# Side-chain substitutions in a minibinder against a Sporomusaceae HEAT domain protein

Target, a HEAT domain containing protein from Sporomusaceae: MLIPWEIVAEDSEEARNLVEKLLEVAASDPLILSEIMRGVLHEDPCIKMQAASMVEKVTRVRPLFLTPYRRVLLNEFSKINQPGVRRQVAVLYGRIMWDEWEMKQVVVLLSQWIETQEDEESVKNSIESLHKLAMQKEWILPKFRECLVKTIEHGNPGISSLANEILHLL

Starting design, an 81-residue minibinder: SEEEEEEESEEVKRDILFVLEYIKKETNDDEIYELAEELMELIREKDLSLKELRKIFNDLILAPPEEIKKVIKRHVKFLKQ

The site combines a nonpolar patch, formed by target P30, P63, L64, F65 and P68, with a more charged region around target R70, R71, D99 and E102. On binder helix 1, E11 forms a salt bridge with target R71, R14 with target D99 and E102, and D15 with target R70. Further along, binder F18 lies against target R70 and the M97–D99 loop, while binder V19 and Y22 both meet target L64. On binder helix 3, F57, I61 and L62 contact target P68, F65 and P30, respectively.

All structures and outcomes here reflect how a prediction model sees the interface, and none comes from a laboratory measurement. Each trial makes a substitution in the best design so far, called the reference, and is compared with it. Substitutions always refer to binder residues.

## 1. V19I

V19I gives a predicted loss. In the reference, this helix 1 valine rests against target L64 and T67, whereas the isoleucine variant cannot be placed on the target with confidence. Isoleucine keeps the branched, nonpolar character and adds just one carbon, which suggests that space here is tight.

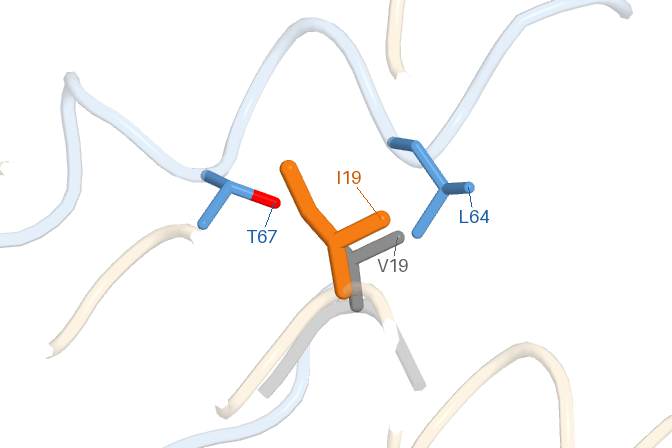
Binder V19I beside target L64 and T67, with the old side chain in gray, the new one in orange and target residues in blue. These views use one predicted model apiece and draw its polar contacts as dashes; only those that persist from model to model count as bonds in the text.

## 2. Y22P

Y22P is expected to hurt binding. The helix 1 tyrosine contacts target P63 and L64, and no reliable complex emerges once it is replaced. Proline removes the aromatic surface and lacks the backbone amide hydrogen that a helix uses for hydrogen bonding, so either lost packing or helix distortion could be responsible.

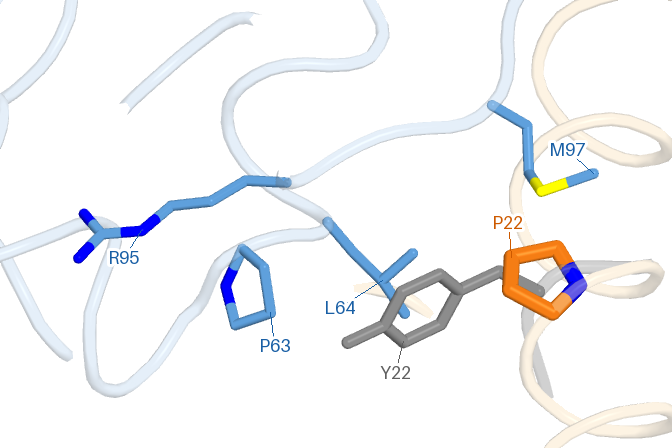
Binder Y22P laid onto the earlier design's pose, with target P63, L64, R95 and M97.

## 3. E11Y

With E11Y, predicted affinity is essentially unchanged, and the reference stays. The salt bridge from helix 1 to target R71 gives way to tyrosine packing against the same arginine. Elsewhere, binder I61 picks up target P30 and binder F18 loses target M97. These exchanges appear to roughly cancel.

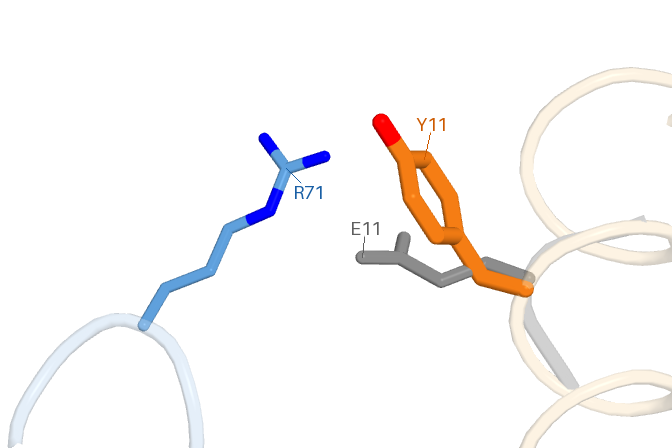
Binder E11Y next to target R71.

## 4. I61H

I61H leaves predicted affinity about level and is not kept. The helix 3 isoleucine contacts target F65 and makes a backbone hydrogen bond to target R62. Histidine contacts both L64 and F65, the bond to R62 passes to binder A63, and binder F57 reaches target T67. The interface seems to accommodate the more polar ring without profiting from it.

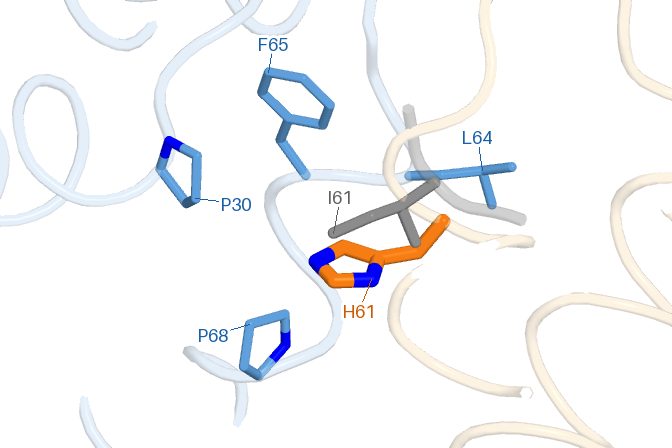
Binder I61H among target P30, L64, F65 and P68.

## 5. K25Y

K25Y gives a predicted gain and becomes the reference. The helix 1 lysine only grazes target M97 and Q136, while tyrosine settles against Q136; binder I61 also gains contact with target L64. A broad, rigid ring probably offers this edge of the site a better packing surface than a flexible, charged chain does.

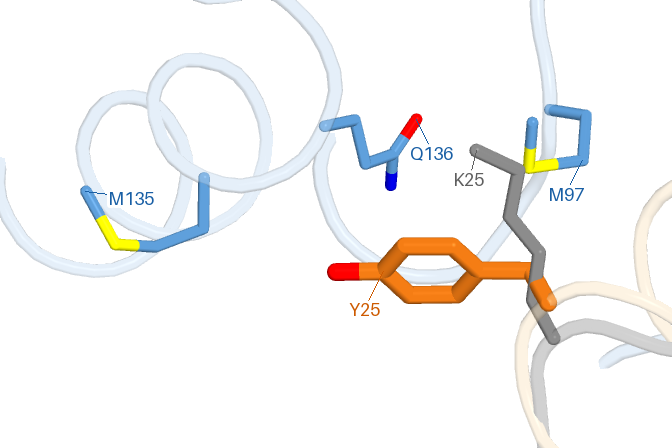
Binder K25Y with target M97, M135 and Q136.

## 6. E21Y

Predicted affinity falls sharply when E21Y is added to the K25Y reference. The helix 1 glutamate makes only marginal contact with target M97, yet the tyrosine variant has no dependable binding geometry. So slight a contact does not explain the loss, although the ring's bulk or the removal of a negative charge may matter.

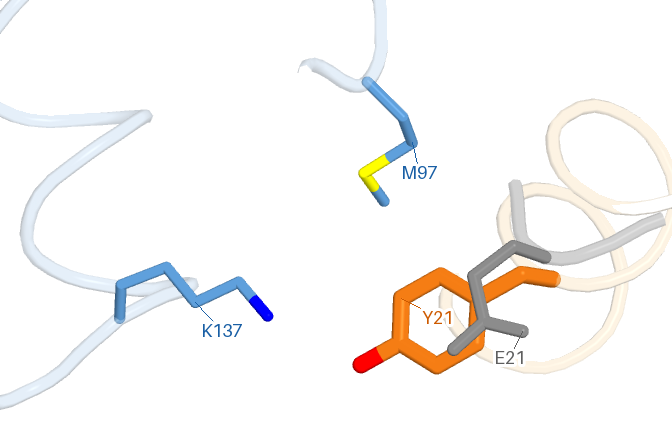
Binder E21Y near target M97 and K137.

## 7. I61M

I61M makes a much poorer predicted binder. Methionine lies against target L64 and F65, as isoleucine does, and makes a backbone hydrogen bond to target R62 that the current reference lacks. The contacts therefore do not account for the result. One possibility is that the flexible methionine chain costs more to hold in place.

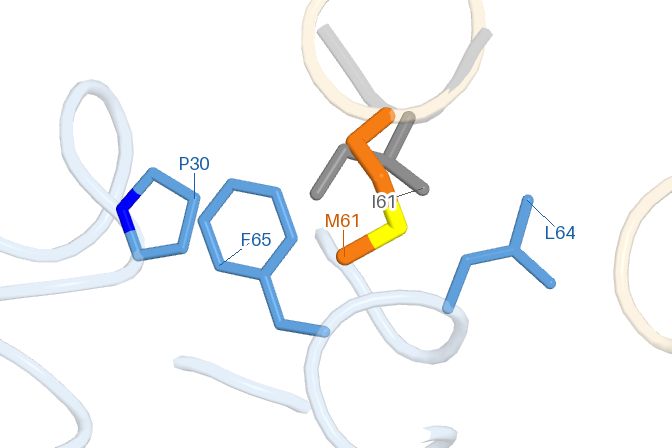
Binder I61M with target P30, L64 and F65.

## 8. D15V

D15V brings a large predicted loss. The helix 1 aspartate sits against target T67 and forms a salt bridge with target R70. Valine is similar in size but cannot pair with arginine, and the binder's position becomes uncertain. Loss of the charge pair is a plausible cause.

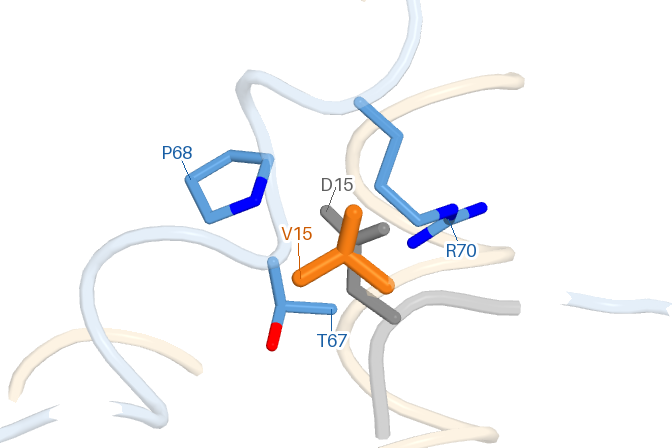
Binder D15V beside target T67, P68 and R70.

## 9. D15A

With D15A, predicted affinity decreases steeply. The aspartate that meets target T67 and R70 is again removed, and again no trustworthy complex results. Alanine is small and favors helices, so crowding or poor helix formation is unlikely to explain both variants. Together they point to the missing carboxylate.

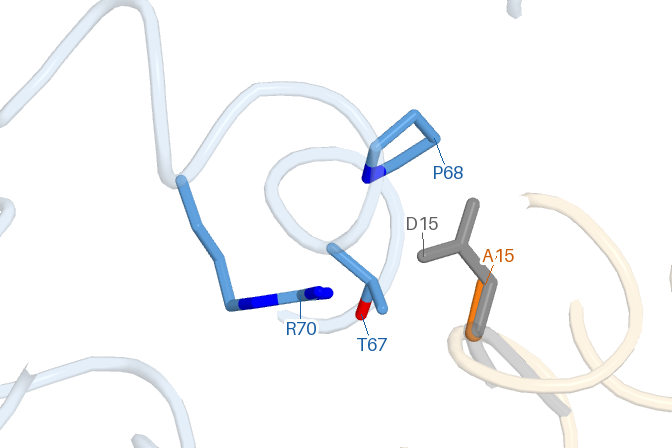
Binder D15A laid onto the earlier design's pose, with target T67, P68 and R70.

## 10. E11W

E11W is expected to hurt. In this reference, binder E11 only brushes target R71, and tryptophan makes fuller contact with that arginine. The contacts leave the loss unexplained. Neither aromatic residue tried here improves on glutamate, whose charge complements this basic part of the target.

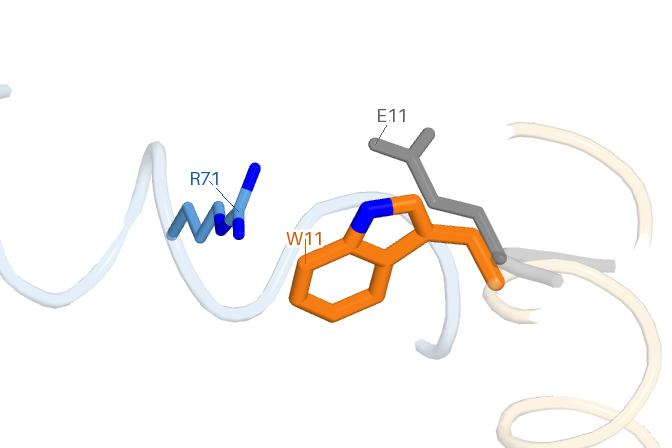
Binder E11W next to target R71.

## 11. I61W

Predicted affinity falls with I61W. Tryptophan keeps the contacts with target L64 and F65, extends to P30 and P68, and hydrogen bonds to the L64 backbone. However, binder F57 shifts from target P68 to T67, and binder F18 loses target M97. The large ring may make its contacts at the expense of other interface residues.

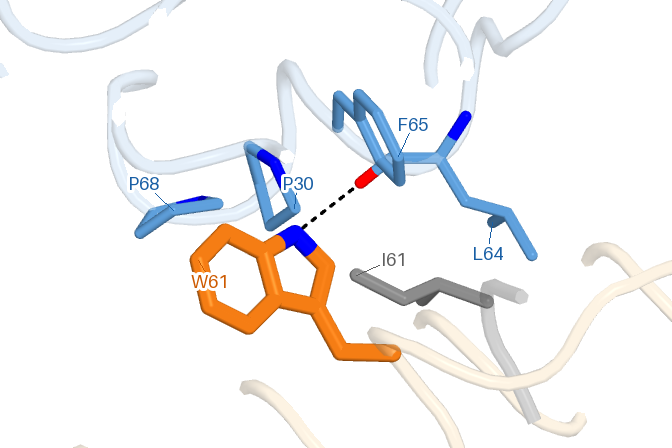
Binder I61W among target P30, L64, F65 and P68.

## 12. I61H

I61H, now tried alongside Y25, gives a predicted loss. As in trial 4, histidine meets target L64 and F65, binder F57 gains target T67, and binder A63 makes a backbone hydrogen bond to target R62. The substitution is neutral in the starting design, but isoleucine in this reference already reaches L64, which may leave histidine less to offer in return for its polarity.

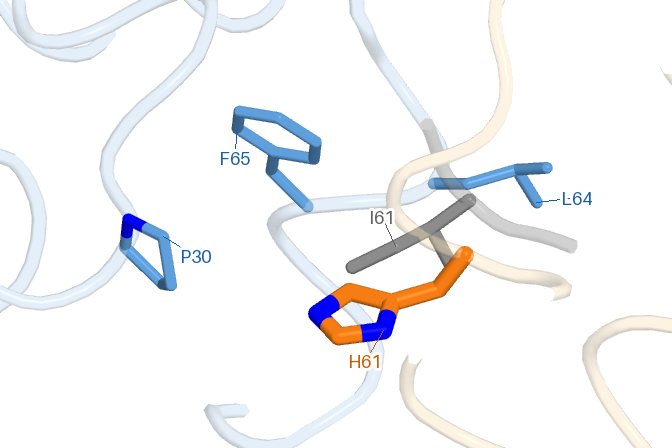
Binder I61H with target P30, L64 and F65.

## 13. L62V

The L62V variant is a poorer predicted binder. The helix 3 leucine contacts target F65 in this reference, and valine contacts both P30 and F65, so no lost contact explains the outcome. Valine is shorter and branches next to the backbone, which may suit the helix or the local fit less well.

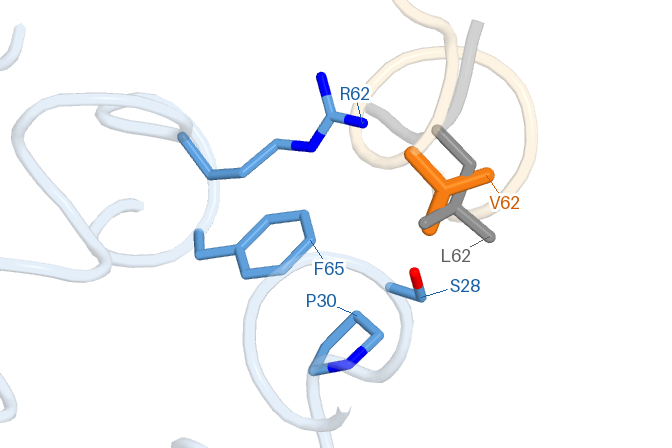
Binder L62V with target S28, P30, R62 and F65.

## 14. F18L

Predicted affinity rises sharply with F18L, and K25Y/F18L becomes the reference. On helix 1, leucine keeps the phenylalanine's contacts with target R70, M97 and W98 but no longer touches D99. Binder Y25 now also rests against target M97. The smaller side chain may fit this loop better, keeping nonpolar bulk away from the charged D99 and letting Y25 settle closer.

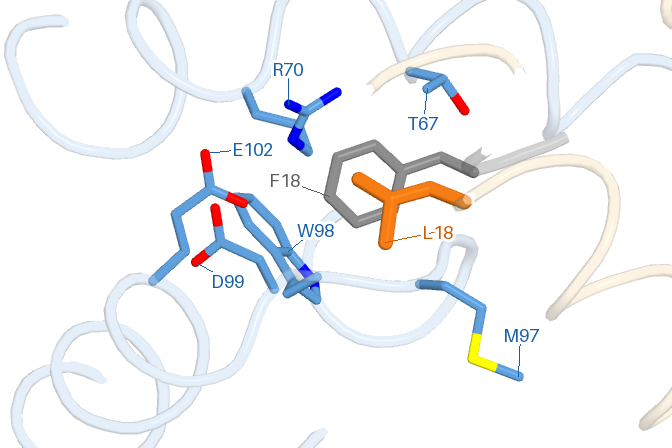
Binder F18L with target T67, R70, M97, W98, D99 and E102.

## 15. I61F

Against the new reference, I61F is a predicted loss. Phenylalanine adds target P30 and P68 to the existing L64 and F65 contacts. Binder F61 and A63 make backbone hydrogen bonds to target R62, and binder Y22 regains target P63. Meanwhile, binder F57 loses target P68 and binder L62 loses target F65. Like tryptophan, the ring seems to compete with its neighbors for the same surface.

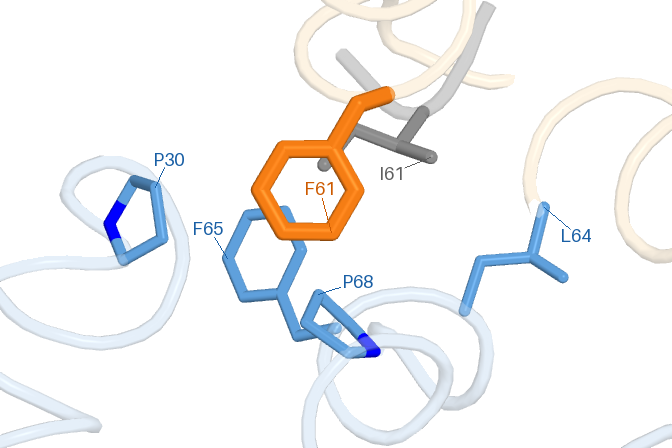
Binder I61F among target P30, L64, F65 and P68.

## 16. I61M

When I61M is made in the K25Y/F18L reference, predicted affinity decreases. Methionine again keeps target L64 and F65 and adds the backbone hydrogen bond to target R62, while binder L62 loses its contact with F65. Losses in two different references suggest that this position depends on isoleucine's compact, branched shape as well as its nonpolar character.

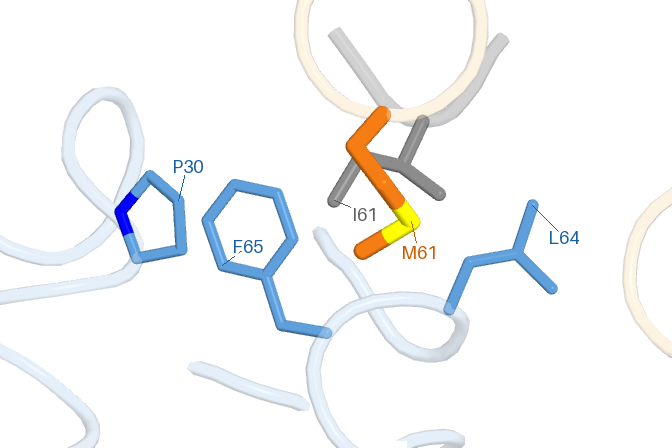
Binder I61M beside target P30, L64 and F65.

## 17. V19A

V19A makes no appreciable difference to predicted affinity and is not carried forward. Alanine keeps the contact with target L64 but gives up T67. Binder F57 reaches T67 instead, and binder Y22 gains target P63, which may compensate. Taken with V19I, made in an earlier reference, this suggests that position 19 tolerates shrinking more readily than growth.

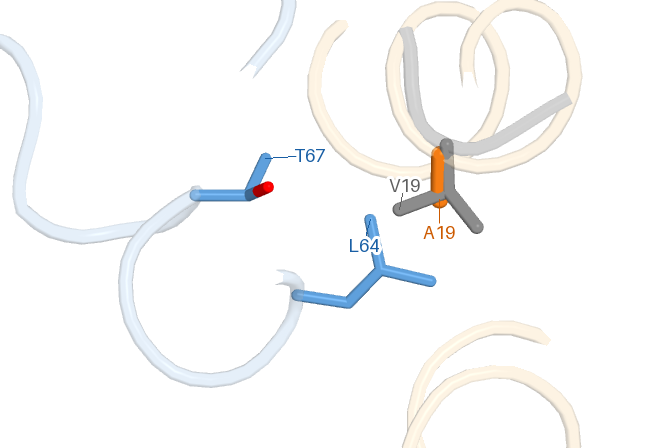
Binder V19A beside target L64 and T67.

## The final design and what the predictions favor

The best design carries F18L/K25Y and is a far better predicted binder than the starting design, with a confidently modelled interface.

Final sequence: SEEEEEEESEEVKRDILLVLEYIKYETNDDEIYELAEELMELIREKDLSLKELRKIFNDLILAPPEEIKKVIKRHVKFLKQ

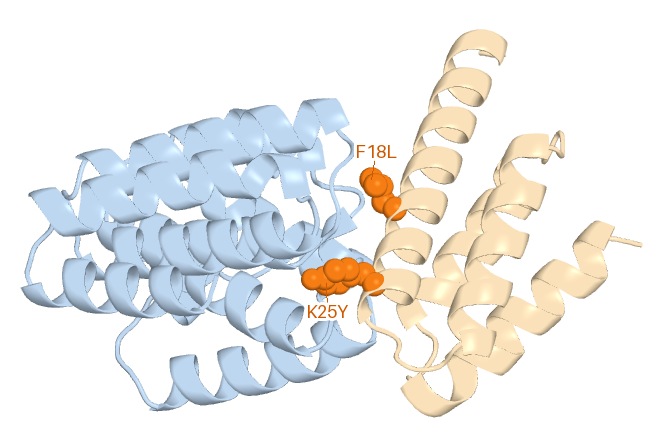
The whole final complex, with the target in pale blue, the binder in pale orange and the substituted side chains L18 and Y25 as orange spheres.

The predictions favor a binder whose helix 1 presents complementary charges followed by well-fitted nonpolar side chains. In the final complex, binder E11, R14 and D15 form salt bridges with target R71, D99 and R70, respectively. The evidence is strongest for aspartate at position 15, where both uncharged replacements give large predicted losses. Position 11 accepts tyrosine without benefit and fares worse with tryptophan. R14 is never varied, so its role rests on the modelled contact alone.

At binder position 18, leucine is strongly favored over phenylalanine against target R70, M97 and W98. At position 25, tyrosine is favored over lysine; in the final complex it contacts target M97, M135 and Q136 and hydrogen bonds to the M135 backbone. Between them, the predictions favor a small residue, valine or alanine, at position 19 beside target L64, and retention of binder Y22 against target L64 and M97. Isoleucine at 19, tyrosine at 21 and proline at 22 are all expected to hurt.

On helix 3, binder F57, I61 and L62 share the nonpolar patch of target P30, L64, F65 and P68. Leucine is preferred to valine at position 62, and nothing tried at position 61 improves on isoleucine: methionine, phenylalanine and tryptophan give predicted losses, and histidine is neutral at best. Several of these variants add contacts or hydrogen bonds, so extra contacts alone are a poor guide. On this patch the predictions favor aliphatic side chains at 61 and 62 that fit alongside F57, and disfavor large rings at 61 that displace their neighbors.